Designing a minibinder for a DUF7352 domain-containing protein

Target sequence: MAKMVFRESIRVEPTPQAVLIGQARILHMAQGRTNKSRIDIWFEVDAEERTLEEAARYVFAVPTGSRIADDYVYLGTVVMDDDLVWHIYMEGELASVEQLHPR

Starting binder: GLRAIVARLRVLHERFAELAEQIDAARNDKERQEELIKELNEVYLEIVIEIFYYPVAAISAPDSQAAEAARLYQEVQEIQDDVYNLNDAVEASQ

All structures and binding outcomes here come from computation, not from measurement.

1. Problem: The starting binder is the current lead. Its D81, on helix 3, forms a salt bridge with target R7. If D81E goes in, is the predicted complex more or less stable? Solution: Less stable, so the edit is dropped. E81 leaves R7 and hydrogen-bonds to target T34, while binder helix 2 gains some contacts and loses others. These scattered changes do not single out a cause.

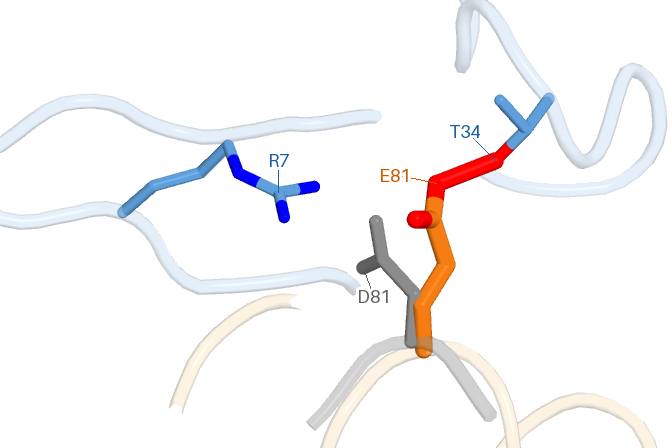
D81E beside target R7 and T34, with the old side chain gray, the new one orange and target residues blue. The close-ups each come from a single predicted structure, whose polar contacts are dashed; the text follows the consensus of the predictions, so the two can differ.

2. Problem: On helix 3, D88 hydrogen-bonds to target N35 and pairs with R38, while E91 pairs with target R11. Does D88I+E91Q make a better or worse predicted binder? Solution: Neither, and a tie leaves the current lead in place. I88 only grazes N35, and Q91 finds no lasting partner. Both salt bridges seem dispensable, though new helix 2 packing on target A2, M4 and F6 may compensate.

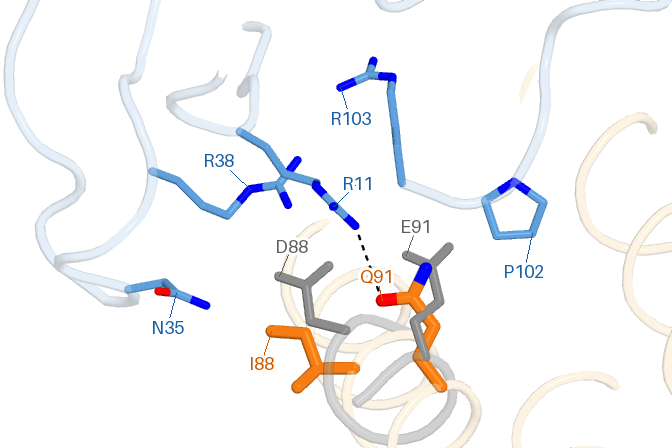
D88I+E91Q with target R11, N35, R38, P102 and R103.

3. Problem: Binder F52, on helix 2, rests against target L20, R50, T51, L52 and A55. Q77, on helix 3, hydrogen-bonds to target R7. Is predicted binding impaired by F52V+Q77N? Solution: Yes, impaired. V52 reaches only target L20 and L100, N77 touches R7 without hydrogen bonds, and the binder shifts position. Both side chains are probably too short, but their effects cannot be separated.

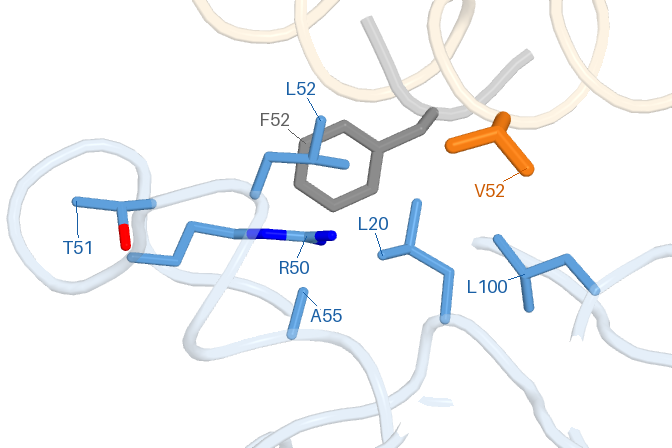
F52V with target L20, R50, T51, L52, A55 and L100.

4. Problem: D81Q removes the charge that pairs with target R7. Is the prediction better, worse or a tie? Solution: A tie. Q81 merely brushes target R7 and T34, and binder Q77 loses a hydrogen bond to R7. The salt bridge is evidently not essential in the model, so its loss alone cannot explain D81E.

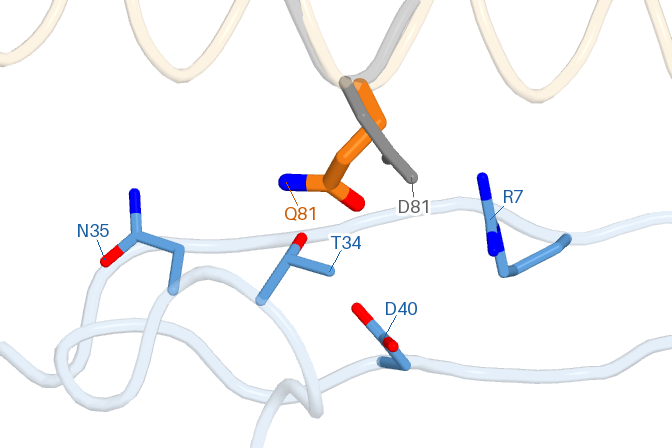
D81Q with target R7, T34, N35 and D40.

5. Problem: Q80, on helix 3, makes only glancing contact with target R7 and E8. Is Q80Y a predicted downgrade from the current lead? Solution: Yes, a large one. Y80 packs against E8 and hydrogen-bonds to it, so the contacts do not explain the result. An added contact need not be a favorable one.

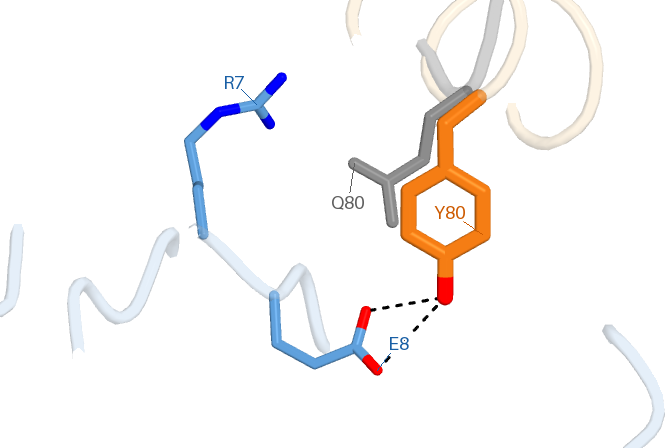
Q80Y with target R7 and E8.

6. Problem: V48, on helix 2, leans on target L20. Suppose we swap in V48A: is that an upgrade for predicted binding? Solution: No, a downgrade. A48 scarcely reaches target L20 and L100. Removing two methyl groups probably leaves this hydrophobic patch underfilled.

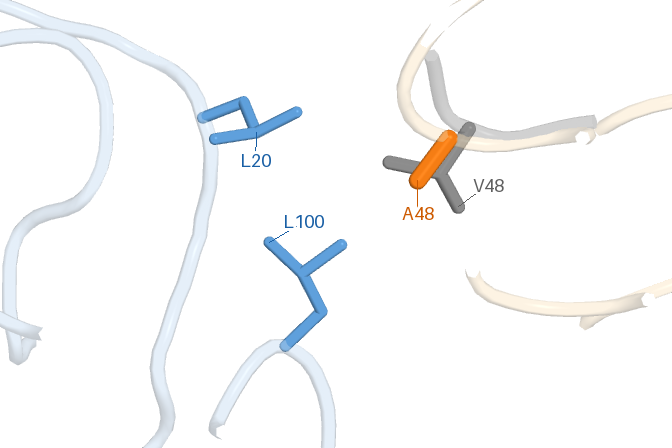
V48A with target L20 and L100.

7. Problem: Y84, on helix 3, hydrogen-bonds to target E8 and lies against S9 and R38. With Y84E, is the modelled complex more or less stable? Solution: Less stable. E84 forms a salt bridge with R38 but gives up E8 and S9. The charge pair apparently cannot repay the loss of the ring, perhaps because acidic E8 is also nearby.

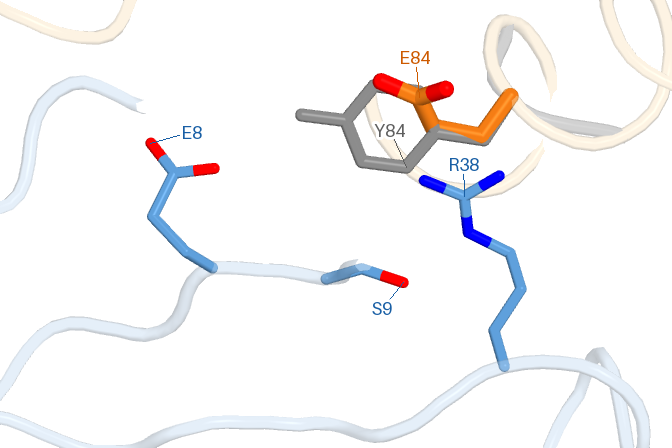
Y84E with target E8, S9 and R38.

8. Problem: I49, on helix 2, touches target L52. Should we expect a better or worse binder from I49F? Solution: A comparable one, so the current lead stays. F49 keeps L52 and adds target V97. There seems to be room for a larger hydrophobic group, but little reward.

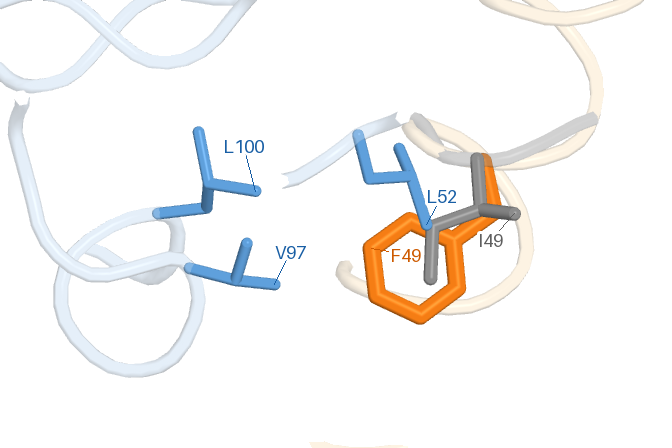
I49F with target L52, V97 and L100.

9. Problem: Y84 contacts target E8, S9 and R38, and N87, further along helix 3, touches target P102. Does Y84E+N87D impair predicted binding? Solution: No, it is preserved, though the pair is not adopted. E84 hydrogen-bonds to S9 but sits near the like charge of E8, while D87 keeps P102 and bridges to target R11 and R103. Since Y84E alone loses ground, N87D appears to compensate, plausibly through those two arginines.

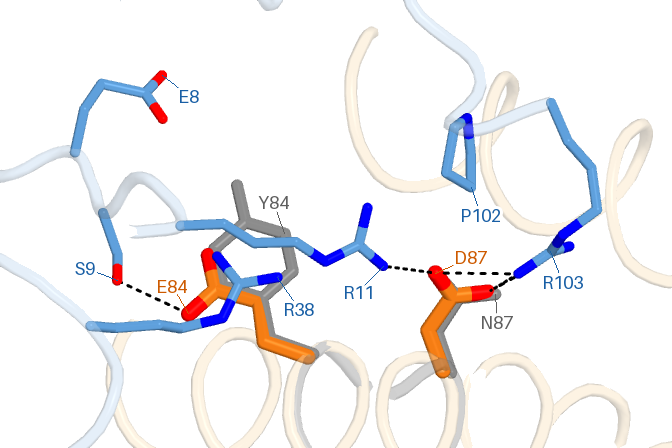
Y84E+N87D with target E8, S9, R11, R38, P102 and R103.

10. Problem: Y44, on helix 2, lies against target H101 and P102. How should we tag the prediction for Y44R: better, worse or tie? Solution: Worse. R44 keeps both contacts and adds a hydrogen bond to the backbone of target L100. The contacts offer no explanation, although a flat ring may suit histidine and proline better than a flexible, charged chain does.

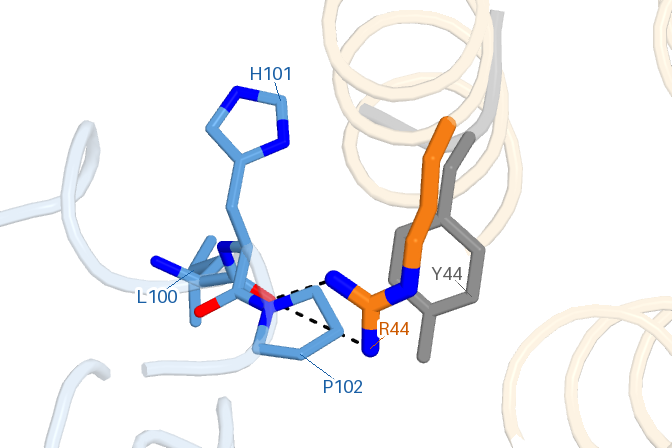
Y44R with target L100, H101 and P102.

11. Problem: Y84D puts a short acid in place of the ring that meets target E8, S9 and R38. Should we expect a downgrade? Solution: Yes. D84 pairs with R38 but loses E8 and S9, and binder Q77 stops packing on target R7. As with glutamate, a salt bridge seems a poor trade for the ring.

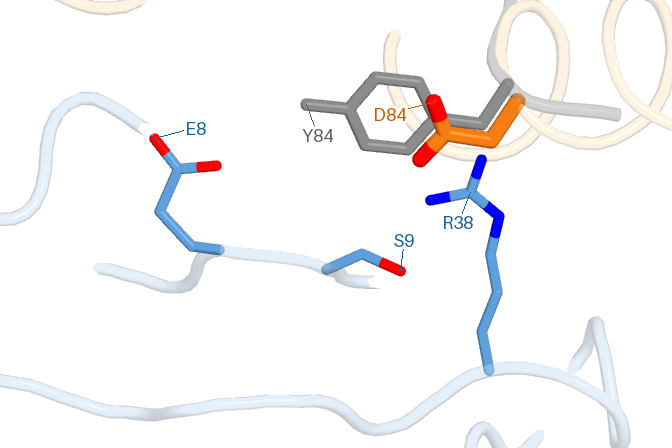
Y84D with target E8, S9 and R38.

12. Problem: N85, on helix 3, hydrogen-bonds to target N35. Would N85D be a predicted upgrade? Solution: No, more of a wash, and it is set aside. D85 keeps the bond, while binder D88 loses its own to N35. Amide and acid can both accept a hydrogen bond, which may be all this position needs.

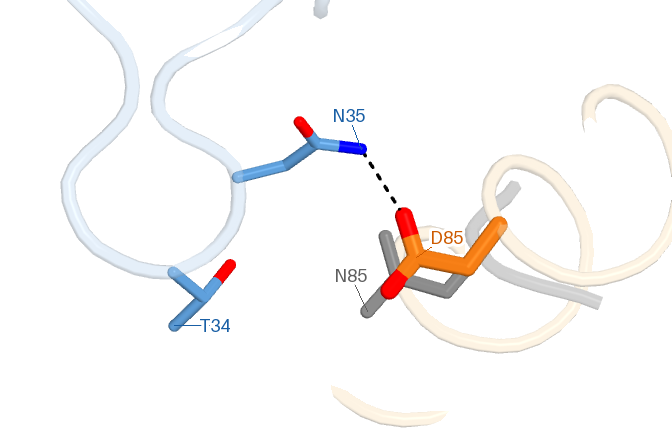
N85D with target T34 and N35.

13. Problem: Y84 meets target E8, S9 and R38, and E91 pairs with target R11. Does Y84W+E91K make the computed complex more or less stable? Solution: About equally stable, so neither edit is kept. W84 spreads across target R7, E8, S9 and R38, and K91 turns to P102 and the backbone of R103. Binder Y73 and Q77 lose hydrogen bonds to R7, which may cancel any gain.

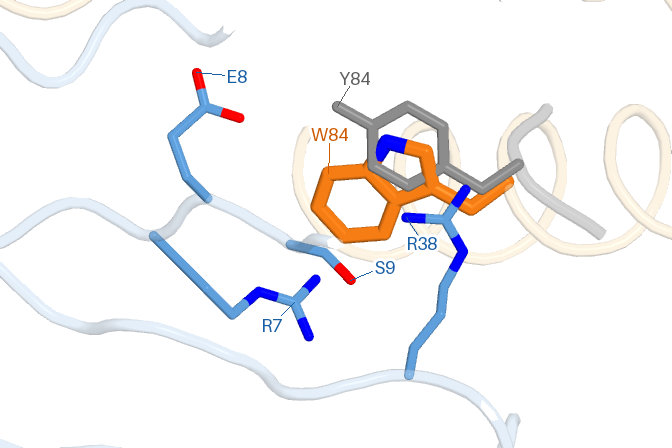
Y84W with target R7, E8, S9 and R38.

14. Problem: I59, on helix 2, contacts target M4, D46 and A47, while Y84 contacts E8, S9 and R38. Does I59L+Y84H yield a better or worse predicted binder? Solution: A better binder, which becomes the current lead. L59 keeps all three partners and adds target A2 and K3, whereas H84 retains only R38. Leucine may fit the start of the target chain better, and histidine keeps a ring against R38, but neither edit is tested alone.

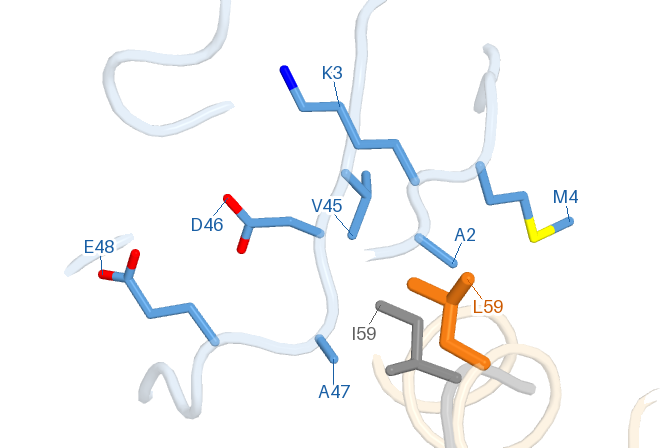
I59L with target A2, K3, M4, V45, D46, A47 and E48.

15. Problem: K30, on helix 2, has no lasting contact with the target. Is modelled binding impaired by K30P? Solution: No, it is preserved, and the current lead is unchanged. P30 makes no steady contact either, and probably lies too far from the interface to matter.

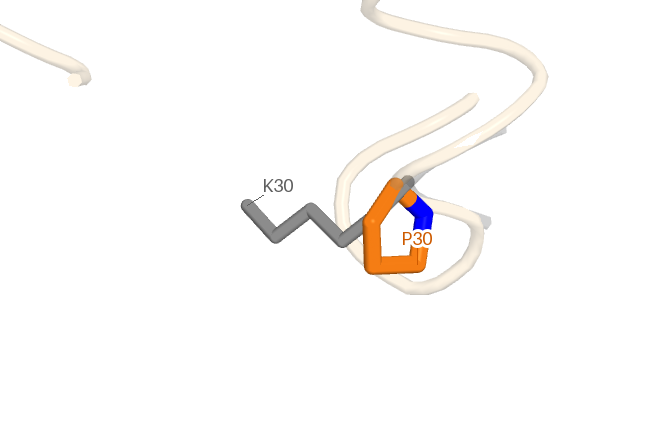
K30P, with no target residue near enough to draw.

16. Problem: Y73, on helix 3, packs against target M4 and F6 and hydrogen-bonds to the R7 backbone. D88 engages target N35 and R38. Is Y73W+D88Q predicted to be better, worse or tied? Solution: Far worse. W73 keeps the packing but loses the hydrogen bond, and Q88 trades the R38 salt bridge for a hydrogen bond to target S37. Design 2 tolerates losing D88, which points toward Y73W, but that does not isolate it.

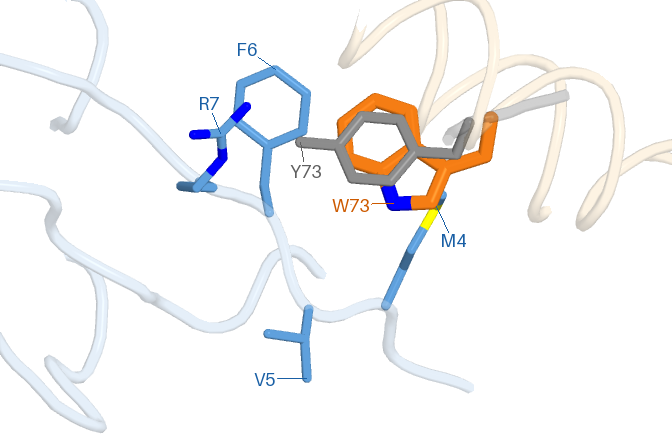
Y73W with target M4, V5, F6 and R7.

17. Problem: L45, on helix 2, touches target L100, and E91 now rests on target R103, hydrogen-bonding to its backbone. Is L45Y+E91R a predicted step down? Solution: No, essentially a lateral move, and it is not kept. Y45 adds target V97 and H101, but R91 approaches the like charge of target R11, and binder V48 loses target L20. Gains and losses may balance.

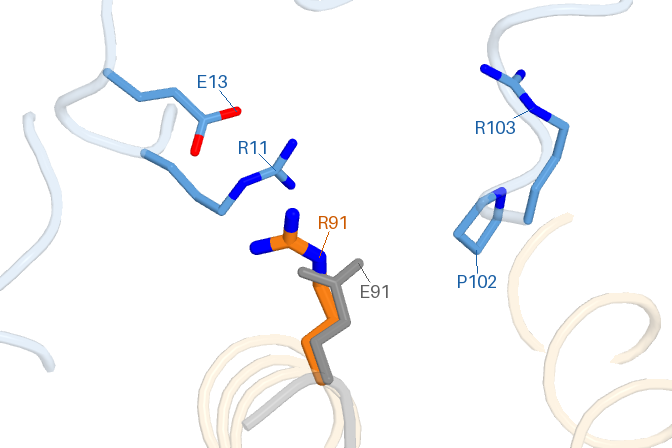
E91R with target R11, E13, P102 and R103.

18. Problem: In the current lead, D81 pairs with target R7 and hydrogen-bonds to T34. Would swapping in D81F upgrade predicted binding? Solution: No, it is a downgrade. F81 lies against R7 and makes neither polar interaction. Because glutamine is tolerated in design 4, the likelier trouble is a bulky nonpolar ring in polar surroundings.

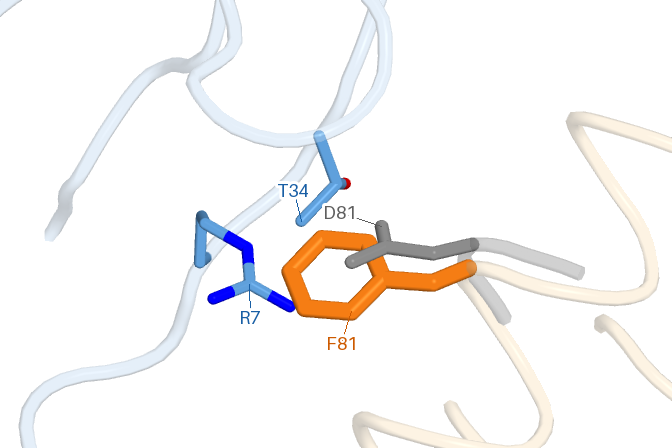
D81F with target R7 and T34.

19. Problem: P55, within helix 2, touches target F6 and V45. If P55Q goes in, is the predicted complex more or less stable? Solution: More stable, and this becomes the current lead. Q55 touches only F6, but binder L59 gains target F6 and V45 while losing A2, and Q77 regains a hydrogen bond to target R7. Proline cannot donate a backbone hydrogen bond, so replacing it may let the helix settle more closely against the target.

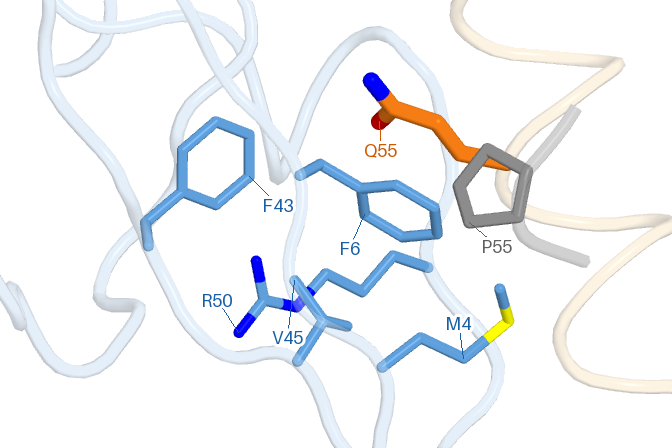
P55Q with target M4, F6, F43, V45 and R50.

The best design overall carries P55Q+I59L+Y84H. It is predicted to bind far better than the starting binder, with a confidently modelled interface.

Final sequence: GLRAIVARLRVLHERFAELAEQIDAARNDKERQEELIKELNEVYLEIVIEIFYYQVAALSAPDSQAAEAARLYQEVQEIQDDVHNLNDAVEASQ

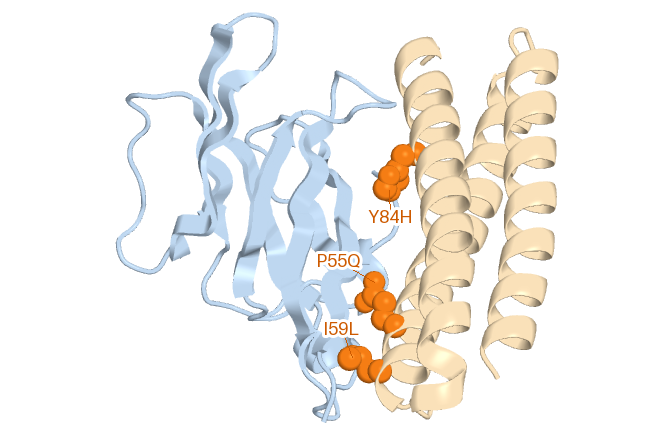
The final complex, with the target pale blue, the binder pale orange and the changed side chains as orange spheres.

What does this target want? The predictions favor a largely hydrophobic face on binder helix 2: aromatic Y44 against target H101 and P102, L45 and V48 against target L100 and L20, isoleucine or phenylalanine at 49, and F52 between target L20 and residues 50 to 55. Further along, they favor glutamine over proline at 55, with L59 covering target M4, F6 and V45.

On helix 3, they favor keeping the hydrogen bonds from Y73 and Q77 to target R7, with glutamine at 80, aspartate or glutamine at 81, and a ring such as histidine at 84 against target R38. The evidence for positions 52, 59, 73 and 77, and for histidine at 84, comes from paired edits. Positions 85 and 91 look permissive, and an acid at 87 may help beside target R11 and R103.

The predictions argue against shrinking V48, arginine at 44, tyrosine at 80, glutamate or phenylalanine at 81, and an acid at 84 without a compensating edit.